A nanobody against a DUF4258 domain-containing protein

The nanobody covered a mixed surface of this DUF4258 domain-containing protein, where a helix, several strands and their neighbouring loops set charged side chains among aromatic and aliphatic ones.

Target: MDIEKIRDKIRKGQYRLTVHAAIRSKERGITTGDMEAAILNGEIIEEYPNDKPFPSYLIYGHTLSGLPLHVVCSLAPISDIITLYLPDEKKWIDYKVRRKE

Starting nanobody: EVQLVESGGGLVQPGGSLRLSCAASGFTDEDYSYSWVRQAPGKGLEWIGRIFYEGVAFYNPSLESLVTISRDNSKNTLYLQMNSLRAEDTATYYCARGDDPGGSGGNPEGFDVWGQGTTVTVSS

Backbone model:
Amino acid sequence: MDIEKIRDKIRKGQYRLTVHAAIRSKERGITTGDMEAAILNGEIIEEYPNDKPFPSYLIYGHTLSGLPLHVVCSLAPISDIITLYLPDEKKWIDYKVRRKE
Amino acid sequence: EVQLVESGGGLVQPGGSLRLSCAASGFTDEDYSYSWVRQAPGKGLEWIGRIFYEGVAFYNPSLESLVTISRDNSKNTLYLQMNSLRAEDTATYYCARGDDPGGSGGNPEGFDVWGQGTTVTVSS
């Protein structure tokens, strides 16, 4: 998967947040600019090809202030921003690799 | 620790409707998503859909017209409403907690808690 395809959607404003993602971003003080920055400067660390209705991707990047951010989004027809959060070190090694325990 | 217990399975006639429940006990976090997954006899797992705390649901497109997923957060309970049931809907139905954020995506490796399942048999 080429992350530039997702980035093109982001640059064109061709995305929308789910109600869940909108609520989580507000609770955590994560702005739309932070989310966009993380996608534009981040990397895909997991792919969910069996996700429905469309495949989705976990992107690890950083907010404008440098905080680690995880964004789960789809690509087509527009990018749905499914959820976003600050990764928990109890669940993620270096914010990129799932802990088994 | 979270435990999931499905109920509501049983024998139902073709064309009927059935509502399954999944009771979550223990700690429940608003960040988790929950999925319904089924397994017909001799078949692999088929993901039905998932729901987030706020009620936003995502569905397998092949099943979307037949099922509705909902939740009652005051009871920590998830529901799967199934309509116009057919013999091919005979299966064991499981609920599973996704390692939100986004870890499941329909991938069984992304579920960290599974229920024991409830069996639905559609037969005349």

Every structure and binding outcome here was predicted by computation, and none was measured. Residues are numbered sequentially along each chain, without an antibody scheme.

The first round tried F52T in CDR2, where Phe52 rested against the target's His20 and Ile82. Compared with the starting design, the predicted advantage lay with the original. The variant could not be placed reliably, so the loss of aromatic packing was only a plausible explanation.

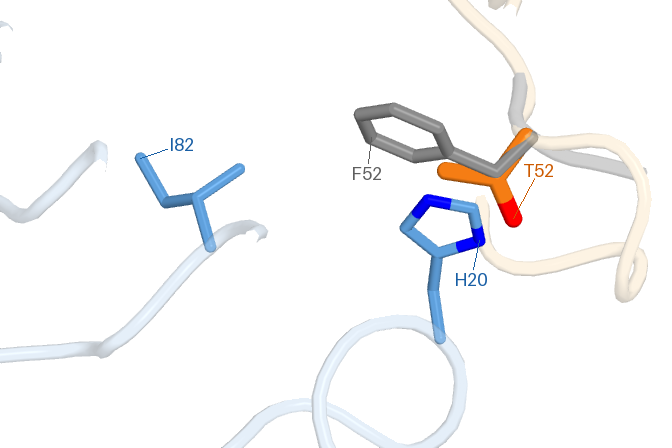
F52T laid onto the earlier pose, with the old side chain gray, the new one orange, and target His20 and Ile82 blue. These views use one predicted model apiece and draw its polar contacts as dashes; only those that persist from model to model count as bonds in the text.

D100E lengthened a CDR3 aspartate that only grazed the target's Lys91. Predicted binding was better, and the replacement was kept. In a shifted pose, Glu100 hydrogen-bonded to target His20 and Thr83, formed a salt bridge with Arg24 and lay against Tyr85. The extra methylene probably brought these partners within reach, although the binder's Glu30, Asp31 and Arg50 gave up salt bridges.

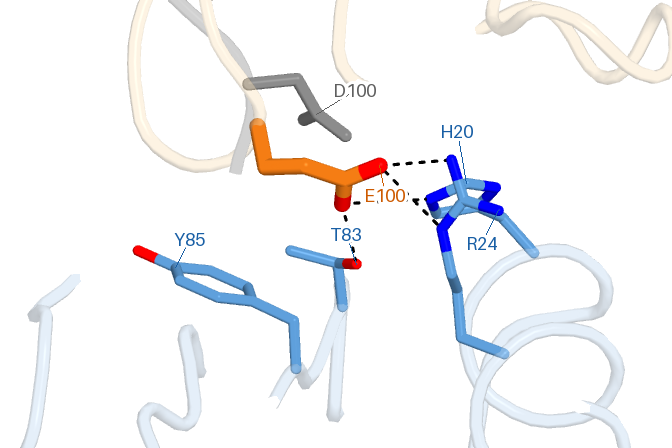
D100E with target His20, Arg24, Thr83 and Tyr85.

S104Y replaced a CDR3 serine that scarcely reached target Asp51. Interaction was predicted to be strongly favoured, and this became the best design so far. Tyr104 settled among the target's Asp51, Lys52, Pro53 and Ile82, hydrogen-bonding to Ser74 and Asp80, with a backbone bond to Asp51. This partly polar niche seemed well matched to a broad ring tipped with a hydroxyl.

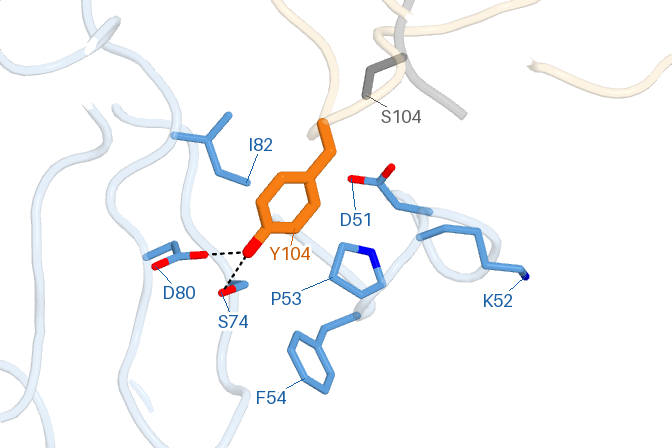
S104Y with target Asp51, Lys52, Pro53, Ser74, Asp80 and Ile82.

E54S shortened a CDR2 glutamate that hydrogen-bonded to target His20 and leaned on both it and Ile23. Against the best design so far, the variant lost on predicted affinity. Serine only brushed those helix residues, and in this setting was apparently too short to hold them.

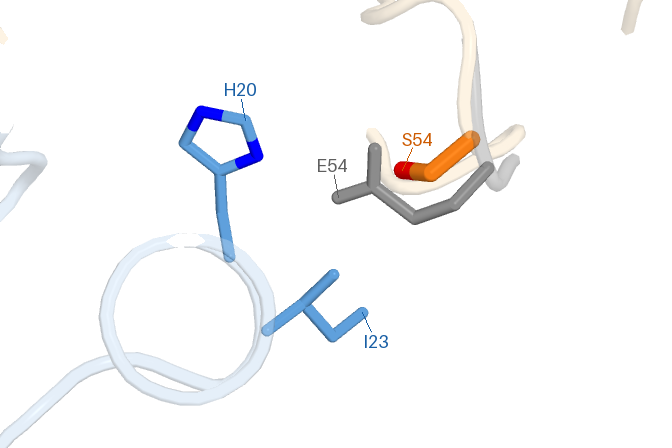
E54S with target His20 and Ile23.

F58I exchanged the CDR2 ring lying against target Thr18 and Ile82 for a branched side chain. It was modelled as an affinity-reducing change. Isoleucine left Thr18 and kept only a glancing contact with Ile82, suggesting that hydrophobicity could not substitute for the ring's reach.

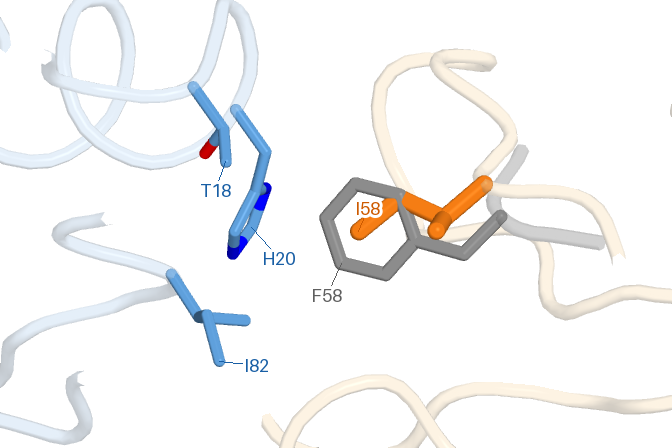
F58I with target Thr18, His20 and Ile82.

G103V added a side chain where CDR3 skimmed the target's Tyr48, Asp51, Ser56, Val72 and Ile82. The computed advantage went to the best design so far, by a wide margin. Valine just grazed Asp51, and the binder's Tyr104 came away from target Lys52 and Pro53. Glycine's small size or backbone freedom probably helped seat the tyrosine.

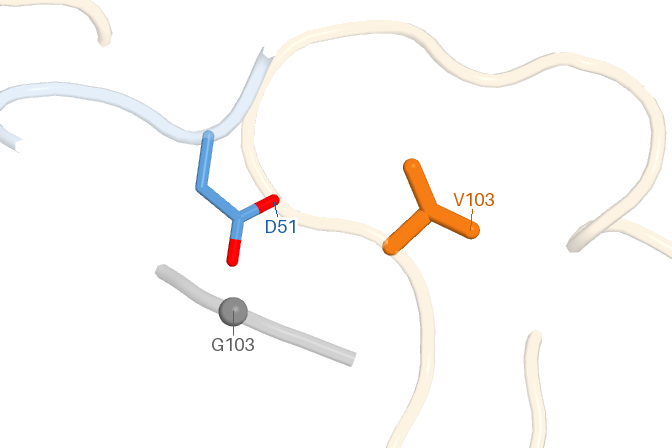
G103V with target Asp51.

F58V returned to the phenylalanine covering target Thr18 and Ile82. The prediction was much worse binding. Valine held no consistent contact with the target, and its larger penalty relative to isoleucine fitted the idea that this position had a gap to span.

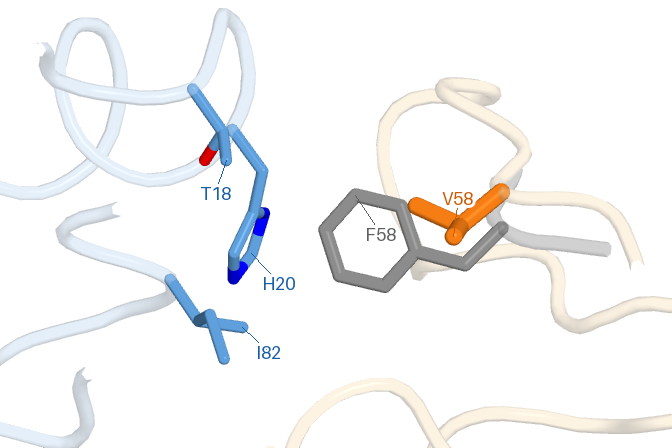
F58V with target Thr18, His20 and Ile82.

P101R+G103L+Y104N+N107V recast much of CDR3. Pro101 had rested on target Tyr85 and Trp92, Gly103 had skimmed the surface, Tyr104 had filled its niche, and Asn107 had touched target Tyr48. Interaction was predicted to be strongly disfavoured. Arg101 contacted target Tyr85 but approached the like-charged Lys91, Leu103 met target Tyr48, Asn104 retained only target Asp51, and Val107 had no lasting partner. Repulsion and the missing ring were both plausible causes, but this round could not separate them.

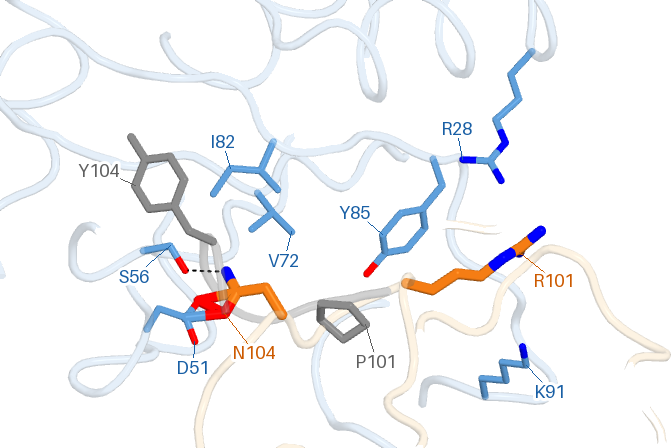
Y104N and P101R with target residues including Asp51, Ile82, Tyr85 and Lys91.

Y104K put a positive charge in place of the tyrosine bonded to target Asp51, Ser74 and Asp80. It lost heavily on predicted affinity to the best design so far. Lysine lay against target Tyr48 and Asp51 without forming a salt bridge, so nearby acids were apparently not enough to make a flexible cation fit.

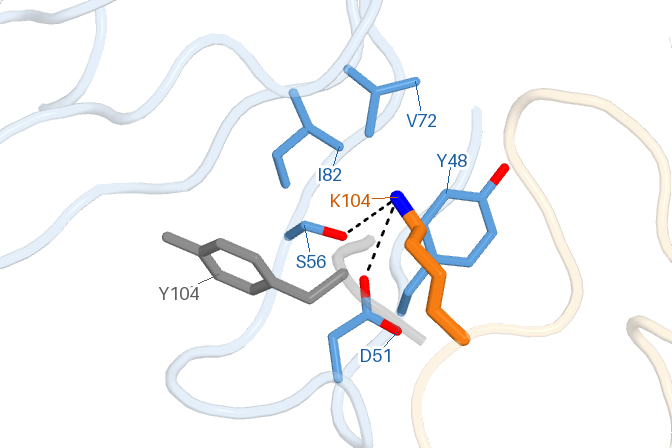
Y104K with target Tyr48, Asp51, Ser56, Val72 and Ile82.

Y104V offered a compact hydrophobe where the tyrosine stretched from target Asp51 to Asp80. This change sharply reduced modelled affinity. Valine touched only Asp51, presumably lacking both the length to fill the niche and a hydroxyl to bond within it.

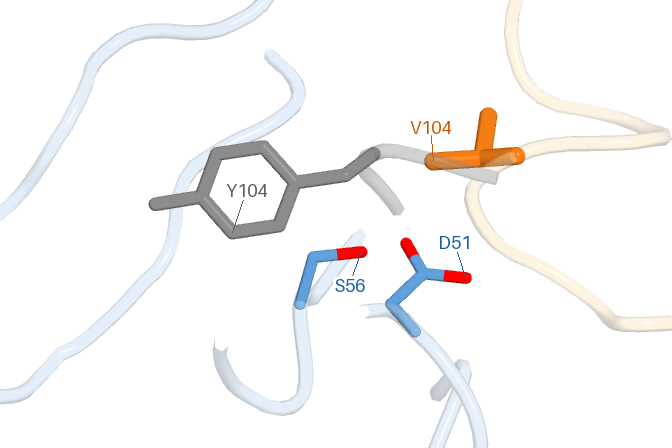
Y104V with target Asp51 and Ser56.

E54S+V56T+P101S+G105S introduced small hydroxyl-bearing residues into CDR2 and CDR3. Glu54 had engaged target His20 and Ile23, Val56 target Val19 and His20, and Pro101 target Tyr85 and Trp92, while Gly105 made a backbone hydrogen bond to target Asp51. The predicted advantage went to the variant, and all four replacements were carried forward.

Ser54 now touched Ile23, and Thr56 touched Val19. Ser101 kept Tyr85 and hydrogen-bonded to target Arg98, while Ser105 added a side-chain bond to Asp51. These bonds may have outweighed those lost by the binder's Glu30 and Glu100, but no single replacement could be credited. E54S had been unfavourable alone, so its cost was perhaps offset or altered by its companions.

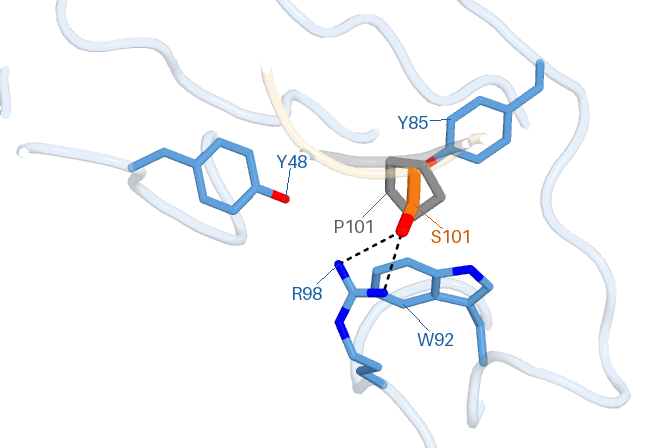
P101S with target Tyr48, Tyr85, Trp92 and Arg98.

S33A removed a hydroxyl from a CDR1 residue with no persistent target contact. The computed call was better, and the alanine stayed. It found no partner either, but binder Phe52 gained packing against target Ile82 and Thr83, and binder Glu30 recovered a backbone bond to target Arg24. Other contacts disappeared, leaving the benefit probably indirect and not fully explained.

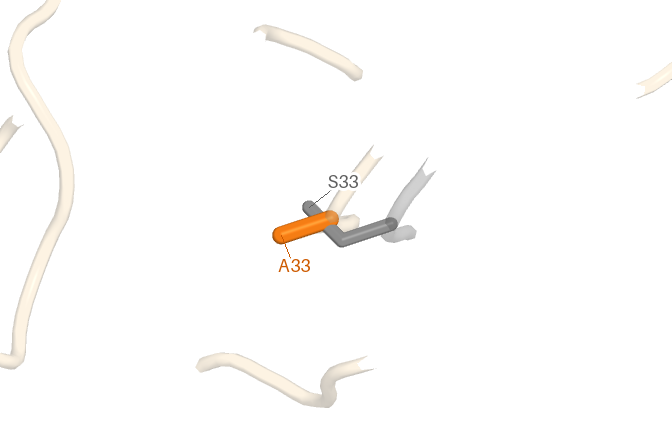
S33A, with no target residue near enough to draw.

S101T added a methyl group to the serine bonded to target Arg98. Interaction was predicted to be disfavoured. Threonine kept that bond and reached target Tyr48, but the pose moved, separating binder Glu100 from target Tyr85 and breaking the backbone bond between binder Gly102 and Tyr48. The branch may have displaced the loop.

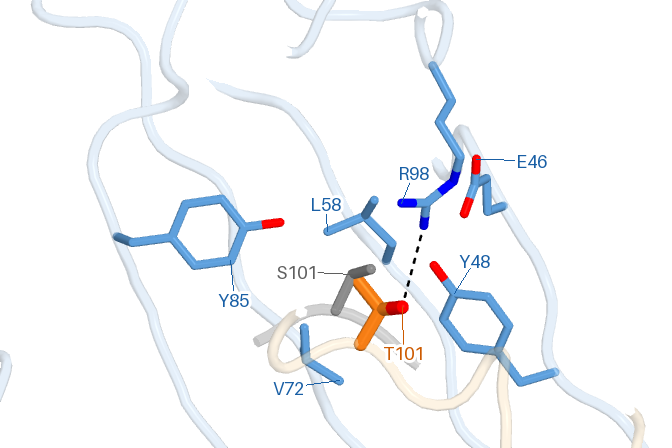
S101T with target residues including Tyr48, Tyr85 and Arg98.

Y104S restored the original serine in place of the ring nestled between target Asp51, Pro53 and Ile82. Against the best design so far, it lost badly on predicted affinity. Ser104 made no sustained contact, and the binder's Gly102 and Ser105 lost their backbone bonds to the target, suggesting that tyrosine also anchored the surrounding loop.

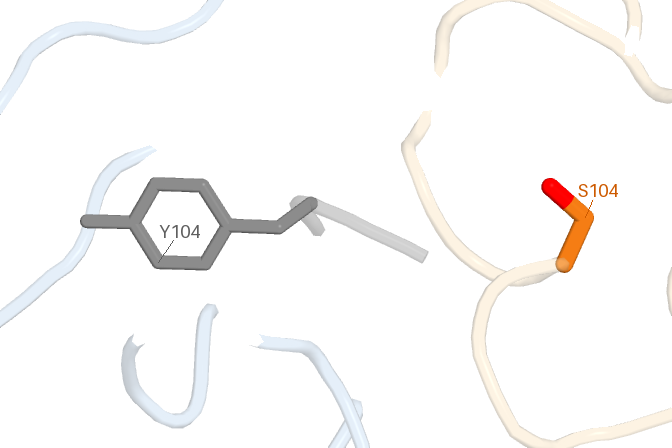
Y104S, with no target residue near enough to draw.

G110A enlarged a CDR3 glycine at the edge of target Arg98. The change was modelled as roughly affinity-neutral and was not kept. Alanine rested on Arg98, a gain perhaps cancelled as binder Phe52 left target Ile82 and binder Asn107 lost its hydrogen bond to target Glu46.

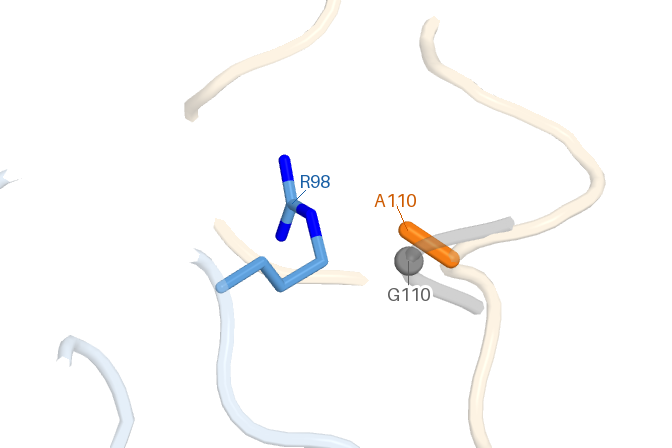
G110A with target Arg98.

Y32F took the hydroxyl from a CDR1 tyrosine that lightly touched target Lys91. The predicted comparison with the best design so far was about a tie, so tyrosine remained. Phenylalanine packed against Lys91 with nothing else changing, implying that the hydroxyl contributed little here.

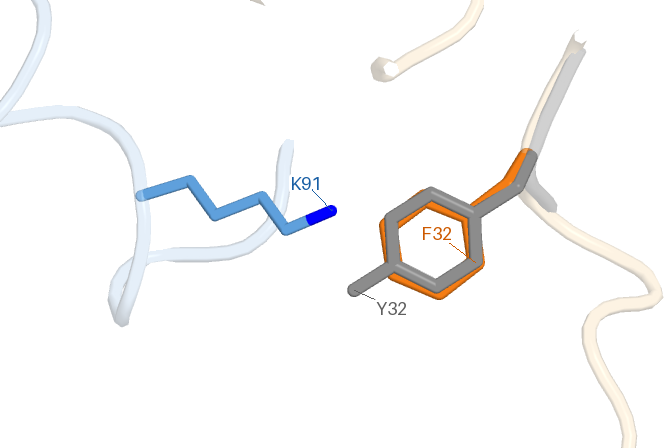
Y32F with target Lys91.

Y104K came up again in the updated background, where tyrosine still bonded to target Asp51, Ser74 and Asp80. The prediction was far worse. No dependable pose emerged to explain it, though the result agreed with every other loss of this ring.

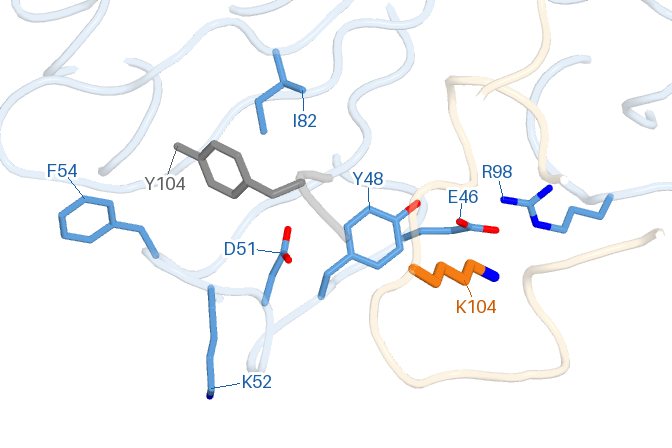
Y104K laid onto the earlier pose, with target residues including Tyr48, Asp51, Lys52 and Ile82.

S105K replaced the serine that held target Asp51 through backbone and side-chain hydrogen bonds. Interaction was expected to be strongly disfavoured. In a shifted pose, lysine lay on target Tyr48 near Arg98, and binder Glu100 lost target His20. Giving up the Asp51 bonds while bringing positive charges together probably accounted for the penalty.

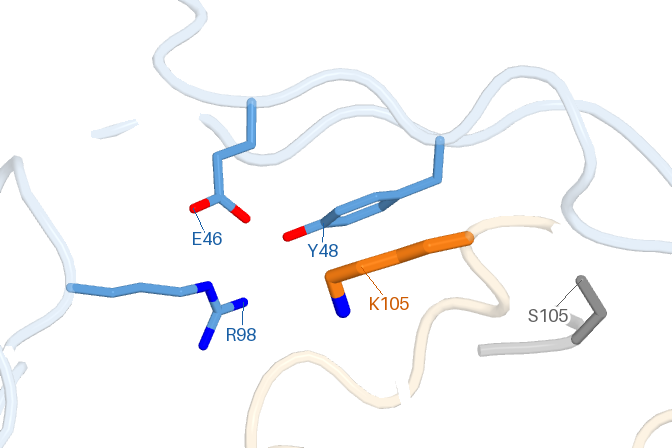
S105K with target Glu46, Tyr48 and Arg98.

The best design overall carried S33A+E54S+V56T+D100E+P101S+S104Y+G105S. It was predicted to bind far better than the starting nanobody, with a confidently modelled interface.

Final nanobody: EVQLVESGGGLVQPGGSLRLSCAASGFTDEDYAYSWVRQAPGKGLEWIGRIFYSGTAFYNPSLESLVTISRDNSKNTLYLQMNSLRAEDTATYYCARGDESGGYSGNPEGFDVWGQGTTVTVSS

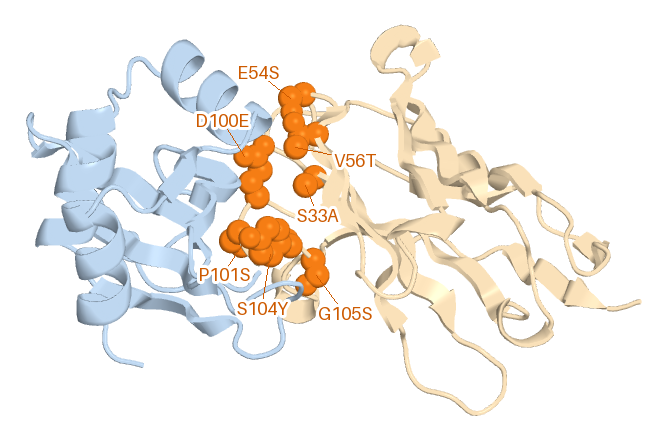
The final complex, with the target pale blue, the binder pale orange, and side chains differing from the start as orange spheres.

For this target, the predictions favoured above all a tyrosine at binder position 104, packed against the target's Asp51 to Pro53 loop and bonded to Ser74 and Asp80. They also favoured glutamate at 100, long enough to reach target His20, Arg24 and Thr83, and phenylalanines at 52 and 58 over target His20, Ile82 and Thr18. Between these anchors the preference was for small residues: glycine at 103, alanine at 33, and serine or threonine at 54, 56, 101 and 105, whose benefit appeared only as a set. The binder's Asp31 and Asp99 paired with target arginines, though neither was varied. The predictions argued against trading those aromatic rings for smaller or flexible side chains, adding a branch at 101 or 103, or placing positive charge at 104 or 105.